# Antibody Fv variants against a HicA family toxin

The target is a type II toxin-antitoxin system HicA family toxin.

Target sequence: MKAKHRKTLQAVFTKPTLPGIIFSDMESLVIAVGGLIRESEGSRVVFELNGKRLYPHRPHPGKEAKRYQVEELRELLTSQGITP

Starting Fv, numbered sequentially along each chain: VH: EVQLVESGGGLVQPGGSLRLSCAASGFTFSSYTMNWVRQAPGKGLEWVGEINKFNGVYTTHYAESVKGRFTISRDDSKNSLYLQMNSLKTEDTAVYYCARRHQKNDDDDDDDDDRGPWGQGTTVTVSS VL: DIVMTQTPLSLSVTPGQPASISCKSSQSLLSSDGSNLLNWVLQKPGQSPQRLIYEASNRFSGVPDRFSGSGSGTDFTLKISRVEAEDVGVYYCMQSPPPWTFGQGTKLEIK

Here is the predicted structure of the unmutated complex.
Amino acid sequence: MKAKHRKTLQAVFTKPTLPGIIFSDMESLVIAVGGLIRESEGSRVVFELNGKRLYPHRPHPGKEAKRYQVEELRELLTSQGITP
Amino acid sequence: EVQLVESGGGLVQPGGSLRLSCAASGFTFSSYTMNWVRQAPGKGLEWVGEINKFNGVYTTHYAESVKGRFTISRDDSKNSLYLQMNSLKTEDTAVYYCARRHQKNDDDDDDDDDRGPWGQGTTVTVSS
Amino acid sequence: DIVMTQTPLSLSVTPGQPASISCKSSQSLLSSDGSNLLNWVLQKPGQSPQRLIYEASNRFSGVPDRFSGSGSGTDFTLKISRVEAEDVGVYYCMQSPPPWTFGQGTKLEIK
């Protein structure tokens, strides 16, 4: 489990921002670093880490996160001192 | 037709316990986060808590006023939501509603449940 | 904790006239994708609450087009262009992400 989360963390921090990062892997990473995932309305979810929140949509169709969502997660993780 | 029906309300003494039920029909209950909302007599709406599902795991969250005293659970095989209320106080007197979050997605879904139902409520009175 | 503040708390309107209700949140409800995560709910007398508006400006199915929502960030408005007798009730704003936090309510009455 930890190896997969480290791989996702490394991918999230890769610049320029990668396409093709799986959204559910980002959800799992948020949980692995001590955050919470909560469903909101529609396809919207809450990523919460140390009281800071993001409100991304789950992708449809497909499974891949949009680049701006990856960048937002990178910024959230960085703000909380979490880096590869 | 989407329906939510609360039951189990009644008169109880302070310090007592009561369990509310919410029977759901007309939608895939297991796919939805469910909420409890209450309304004290003559007052506004107050969120009580939720039971959320993520990756096959349920998580619960509560308003600070009920944390440690109330427990939300569900039984997806019975399409039922529950609220266990312990250590009841007079300020817990209210009509209790179960509510589903609305499911309006970006997918041009033609499902007609975009208003997301509330039940009709069940009354809890906490009084000596 | 987020605080939702509604004004006015009570509103008396002649039938056929417009009504306007303000909601202010203590924190921005604007998501980075440009959506405002604010809903409006109506509770008619003797009834359960029902949803009117999602994401600040979108009517739920079956809501008459005389209802409109607007605003962004921390300041939101619900307008009824021509109030009808059936519009009587208490209007709540709420944030749509959990936890659901409601304003105090605005009671709309017909004069």

All structures and effects described here are computational predictions, and none has been confirmed by experiment.

## Light-chain D33L

Light-chain D33L comes out far behind the starting design, the first template, in the prediction. The original aspartate forms a salt bridge with target R44 from CDR-L1. Leucine is similar in shape but uncharged, so losing that pairing is a plausible cause, although the variant cannot be placed reliably on the target.

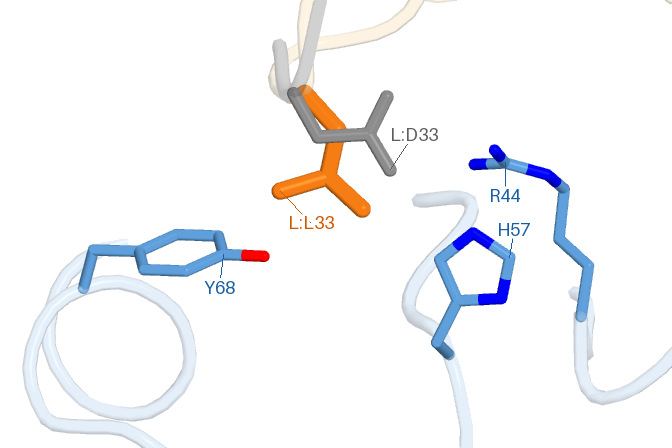
Light-chain D33L overlaid on the template pose, with the old side chain in gray, the new one in orange and target R44, H57 and Y68 in blue. These views use one predicted model apiece and draw its polar contacts as dashes; a bond that most other predictions lack is treated as absent in the text.

## Light-chain S31D, E55D and S96T

Together, light-chain S31D, E55D and S96T greatly reduce predicted binding. In the template, light-chain S31 hydrogen-bonds to target R44, light-chain E55 forms a salt bridge with the same arginine, and light-chain S96 rests against target E41. The shorter acid at position 55 may fall out of reach, but the binding mode is uncertain and no single change can be blamed.

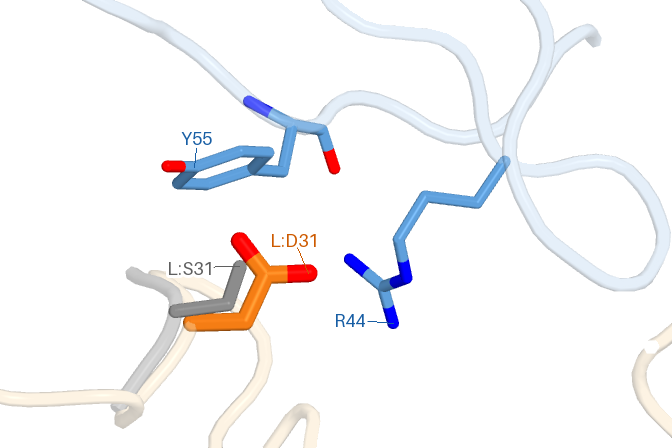
Light-chain S31D overlaid on the template pose beside target R44 and Y55.

## Heavy-chain R101N and H102F with light-chain W100Y

The variant carrying heavy-chain R101N and H102F with light-chain W100Y strongly underperforms in silico. In CDR-H3, heavy-chain R101 normally pairs with target E39 and hydrogen-bonds to the backbone of target S40, while heavy-chain H102 lies against target E41. Light-chain W100 has no consistent target contact, so any effect there may be indirect. The new contacts are unresolved.

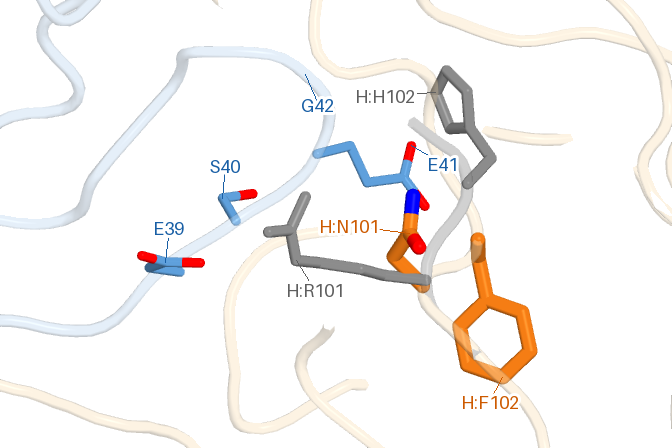
Heavy-chain R101N and H102F overlaid on the template pose near target E39, S40, E41 and G42.

## Heavy-chain D107K with light-chain D33F and S35G

Heavy-chain D107K with light-chain D33F and S35G is predicted to destabilize the complex severely. The changes replace the heavy-chain aspartate that hydrogen-bonds to target H60 and two light-chain partners of target R44. No dependable pose emerges, but phenylalanine and glycine lack polar side chains for that arginine, which echoes the result for light-chain D33L.

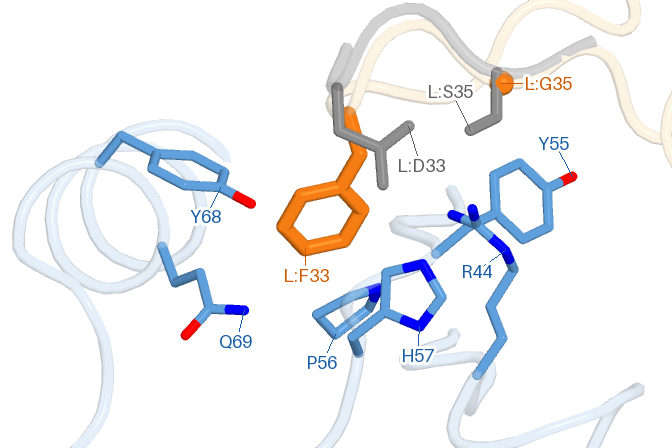
Light-chain D33F and S35G overlaid on the template pose near target R44, Y55, H57 and Y68.

## Heavy-chain R101S

Heavy-chain R101S alone gives a much poorer predicted binder. Serine cannot reproduce the arginine's salt bridge with target E39 and is probably too short to reach the backbone of target S40. It may supply little in exchange, though the modelled complex is too uncertain to show this.

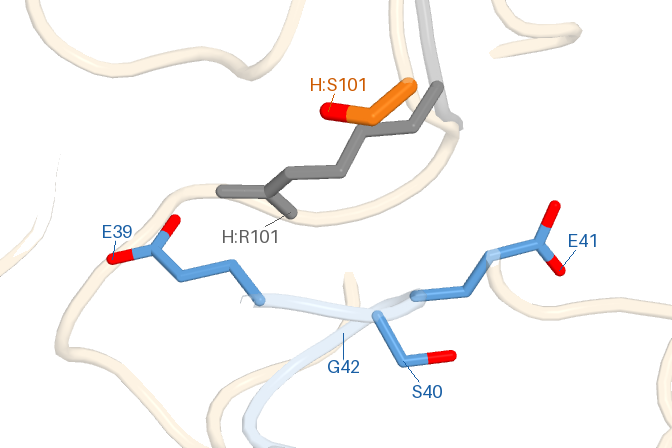
Heavy-chain R101S overlaid on the template pose beside target E39 through G42.

## Heavy-chain R101T and K104R with light-chain D33S

Predicted binding drops sharply with heavy-chain R101T and K104R plus light-chain D33S. Heavy-chain K104 only grazes target G42 and S43, and arginine preserves its charge. The other two changes remove the groups that form salt bridges with target E39 and R44, making them likelier causes, but there is no trustworthy pose to check.

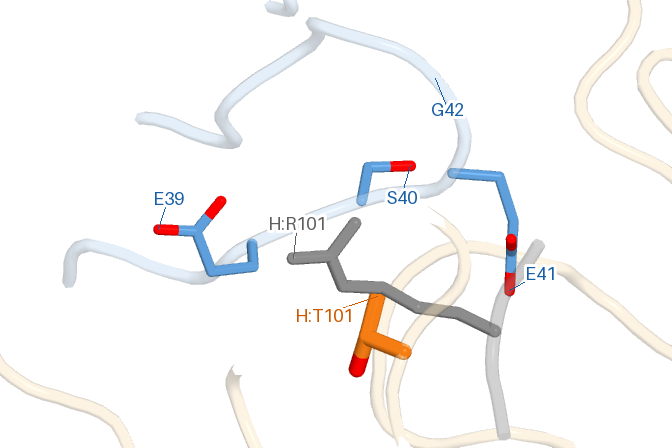
Heavy-chain R101T with target E39, S40, E41 and G42.

## Heavy-chain F54L, R101L and D106N

Heavy-chain F54L, R101L and D106N together underperform the template in silico. Heavy-chain F54, in CDR-H2, sits against target E27, I31 and I37, whereas heavy-chain D106 has no persistent partner. The leucines offer less surface at position 54 and no charge for target E39 at position 101. Either could matter, and the variant's placement remains unclear.

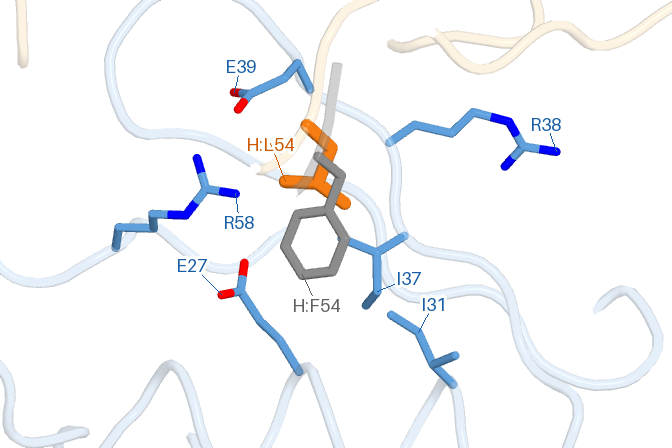
Heavy-chain F54L among target residues including E27, I31 and I37.

## Heavy-chain E50Y and R101W with light-chain L37H

Combining heavy-chain E50Y and R101W with light-chain L37H leaves the variant far behind in the prediction. Bulky aromatics replace the charged partners of target R38 and E39, and a more polar ring replaces the leucine that touches target R44 and Y55. Lost charge pairing and crowding are both possible explanations, with no settled structure to distinguish them.

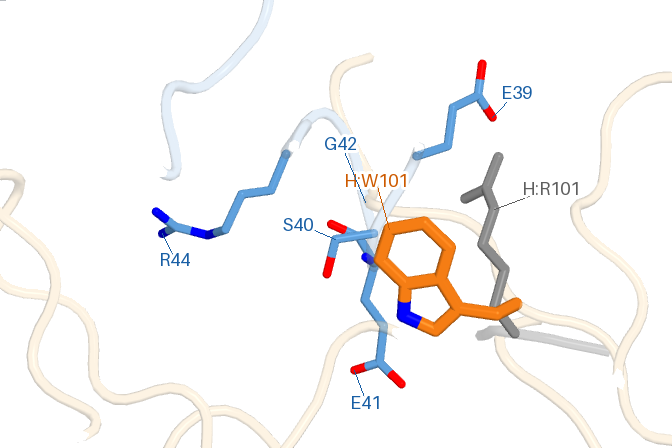
Heavy-chain R101W overlaid on the template pose near target E39 through G42 and R44.

## Heavy-chain F54N with light-chain E55W and P98V

Heavy-chain F54N with light-chain E55W and P98V yields a far poorer predicted binder. The variant gives up the aromatic ring beside target I31 and I37, an acidic partner of target R44, and a CDR-L3 proline that meets target R38, S40 and V46. Its pose is undetermined, and the loss cannot be divided among these sites.

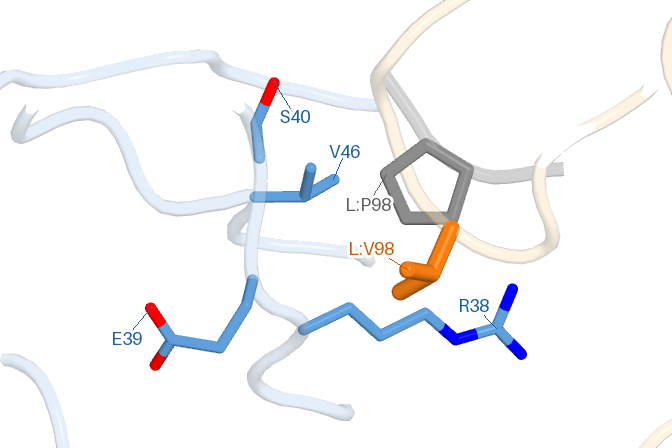
Light-chain P98V with target R38, E39, S40 and V46.

## Light-chain P98E

Light-chain P98E reduces predicted binding. The proline fits against target R38, S40 and V46, and its backbone hydrogen-bonds to target R53. Glutamate could in principle pair with either arginine, but no reliable arrangement is found. The compact, rigid proline may do more for the loop's fit than a charge can.

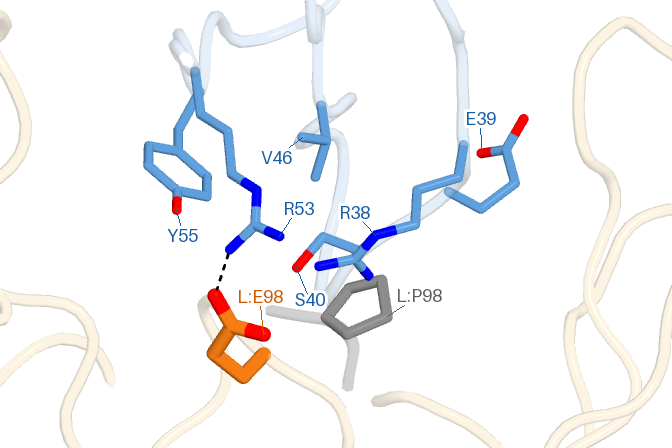
Light-chain P98E among target residues including R38, S40, V46 and R53.

## Heavy-chain N55R and R101N with light-chain P99Y

Heavy-chain N55R and R101N with light-chain P99Y come out far ahead in the prediction, and this variant becomes the template. Heavy-chain N55 only brushes target S28. The longer arginine forms a salt bridge with target E27 and hydrogen-bonds to target S28 and the backbone of target S24, all helical residues. Light-chain Y99 lies against target R38, which the proline hardly reaches.

Heavy-chain N101 trades the arginine's bonds to target E39 and S40 for contact with target E41. Nearby, the heavy-chain H102 backbone gains a hydrogen bond to target E41 and heavy-chain K104 meets target G42, while light-chain D33 now touches target Y68. Light-chain S35 and N39 lose their hydrogen bonds to target R44 and E41, respectively, and light-chain P98 no longer rests on target R38.

No change is isolated, so none can take the credit. Because heavy-chain R101N also appears in a much poorer predicted binder, it may be helpful here or merely tolerated. The salt bridge to target E39 is evidently dispensable in this setting.

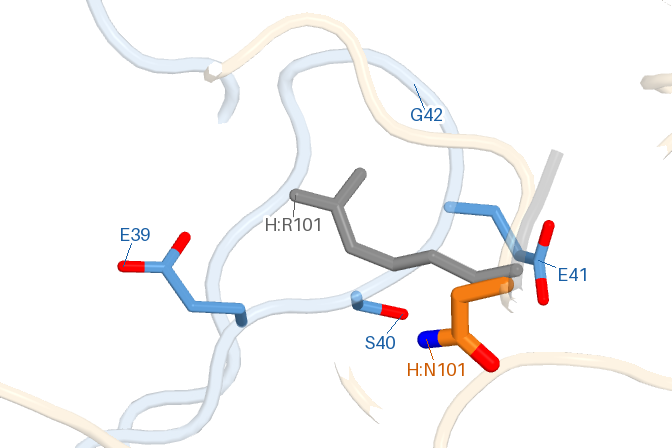
Heavy-chain R101N with target E39, S40, E41 and G42.

## Light-chain D33S

On the new template, light-chain D33S is predicted to destabilize the complex substantially. The aspartate here has a salt bridge with target R44, a hydrogen bond to target H57 and contact with target Y68. Serine retains only the last, and added contact between light-chain S32 and target E72 does not compensate. This points to the carboxylate as the valuable feature.

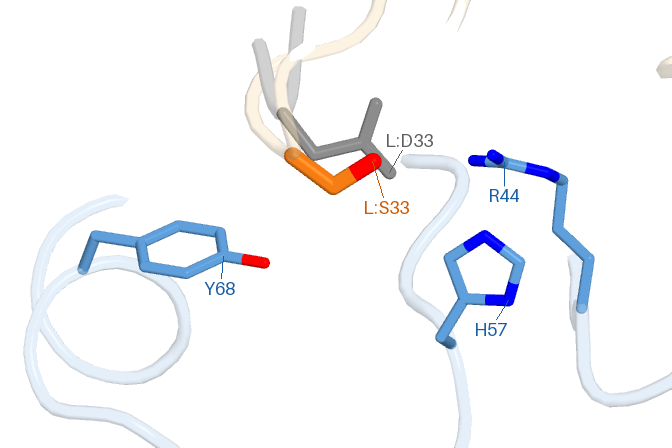
Light-chain D33S with target R44, H57 and Y68.

## Light-chain S96G

Light-chain S96G underperforms by a wide margin in silico. In this template the serine both touches and hydrogen-bonds to target E41. Glycine removes the hydroxyl and may also loosen CDR-L3, but the variant's geometry is too uncertain to favor either explanation.

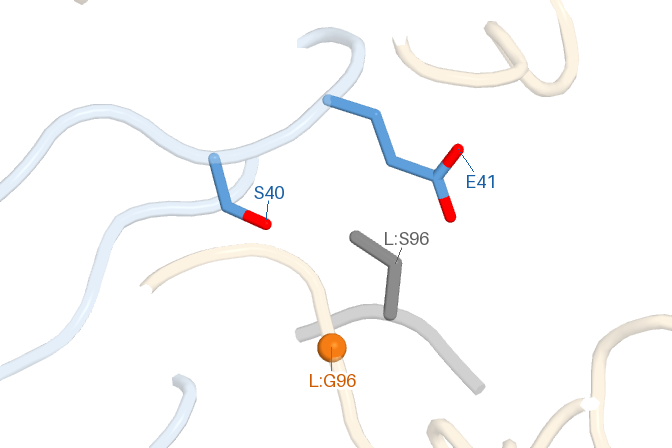
Light-chain S96G with target S40 and E41.

## Heavy-chain F54L

Taken alone, heavy-chain F54L greatly reduces predicted binding. Phenylalanine spans target E27 and I31 on the helix and target I37 on a strand, whereas leucine reaches only I37. Hydrogen bonds from heavy-chain R55 to target S28 and from light-chain S96 to target E41 also disappear. The broad ring therefore seems both to cover this patch and to steady other contacts.

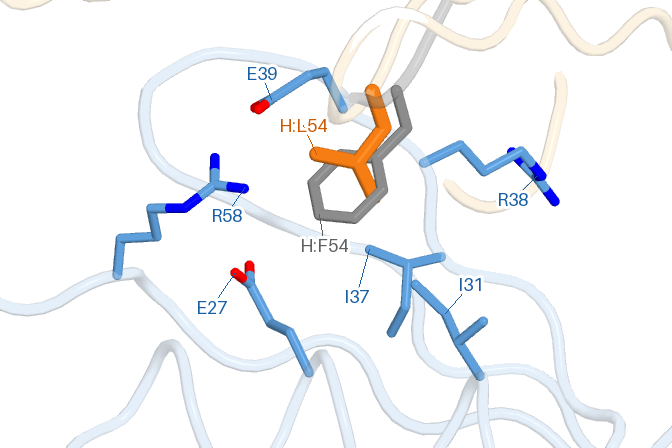
Heavy-chain F54L with target E27, I31, I37, R38, E39 and R58.

## Light-chain D33K

Light-chain D33K makes a much poorer predicted binder. A positive side chain replaces the acid that engages target R44 and H57. Repulsion from the arginine is possible, although the lysine cannot be located with confidence. Since neutral leucine and serine also fare badly, losing the acid may be explanation enough.

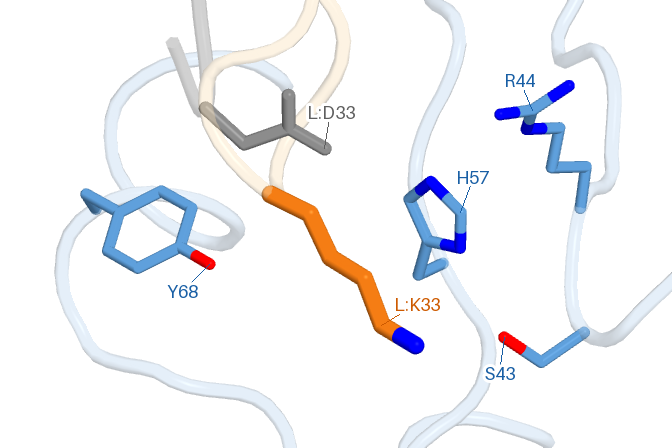
Light-chain D33K with target S43, R44, H57 and Y68.

## Light-chain S32D

Predicted binding is essentially unchanged by light-chain S32D, which is not carried forward. The serine hydrogen-bonds to target E72, while the aspartate stays in contact but brings two negative charges together. Elsewhere, heavy-chain D106 gains contact with target H60. The contacts do not clearly explain why the apparent repulsion is tolerated.

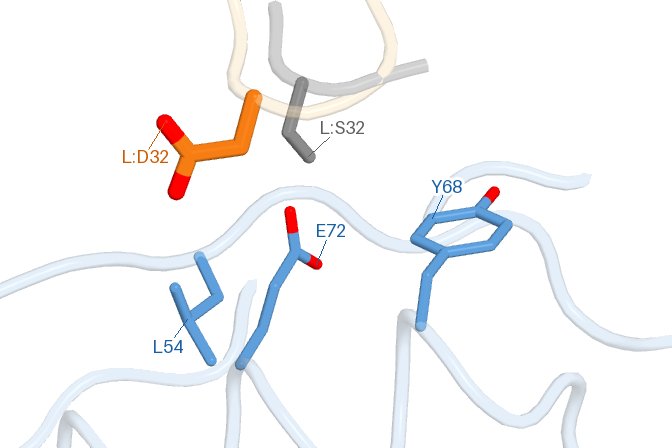
Light-chain S32D with target L54, Y68 and E72.

## Heavy-chain H102W

Heavy-chain H102W outperforms the template in silico, and the variant takes its place. Tryptophan keeps the hydrogen bond from its backbone to target E41 and also presses against that residue, while the histidine's backbone-to-backbone bond with target G42 is lost. Heavy-chain F54 additionally reaches target E39. The larger ring plausibly adds enough close contact to outweigh the missing bond.

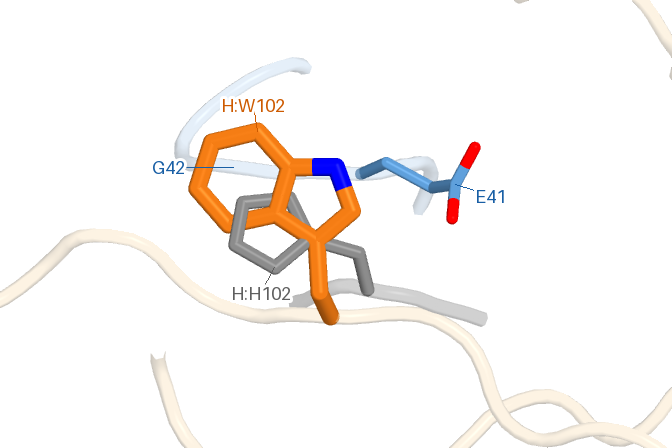
Heavy-chain H102W with target E41 and G42.

## Light-chain D33N, E55D and S96G

Light-chain D33N, E55D and S96G fall far behind the updated template in the prediction. Both acids that pair with target R44 are altered, one neutralized and the other shortened. Light-chain S96 has no stable target contact in this template, though glycine could still affect its loop. Disrupted pairing with the arginine is a reasonable inference, but the pose is unreliable and the changes are not separated.

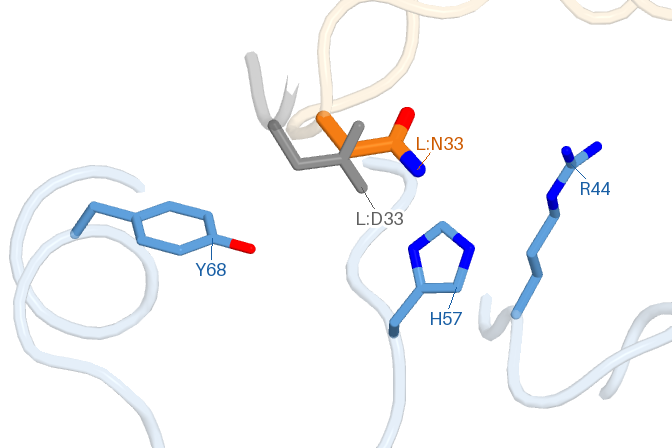
Light-chain D33N with target R44, H57 and Y68.

## Final design and what the predictions favor

The best design carries heavy-chain N55R, R101N and H102W with light-chain P99Y, and is a far better predicted binder than the starting Fv.

Final sequence: VH: EVQLVESGGGLVQPGGSLRLSCAASGFTFSSYTMNWVRQAPGKGLEWVGEINKFRGVYTTHYAESVKGRFTISRDDSKNSLYLQMNSLKTEDTAVYYCARNWQKNDDDDDDDDDRGPWGQGTTVTVSS VL: DIVMTQTPLSLSVTPGQPASISCKSSQSLLSSDGSNLLNWVLQKPGQSPQRLIYEASNRFSGVPDRFSGSGSGTDFTLKISRVEAEDVGVYYCMQSPPYWTFGQGTKLEIK

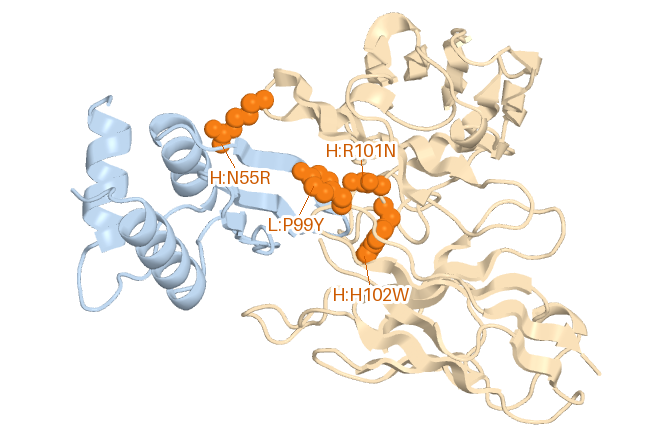
The final complex, with the target in pale blue, the binder in pale orange and side chains that differ from the start as orange spheres.

The predictions favor acids facing the target's arginines. The clearest case is light-chain D33, which engages target R44 and H57. Light-chain E55 and L37 also meet target R44, and heavy-chain E50 pairs with target R38, though these positions are changed only in combinations.

Aromatic side chains are favored at heavy-chain 54, across target E27, I31 and I37, and at heavy-chain 102, where tryptophan lies against target E41. Proline suits light-chain 98 beside the target's strands. Favored as a group are an arginine at heavy-chain 55 for the helix around target E27, an asparagine at heavy-chain 101 by target E41, and a tyrosine at light-chain 99 against target R38.

The predictions argue against neutral or positive residues at light-chain 33, a smaller side chain at heavy-chain 54, glycine at light-chain 96, glutamate at light-chain 98, and simply trimming heavy-chain R101 to serine. Light-chain 32 is more permissive, accepting aspartate with no clear gain or loss.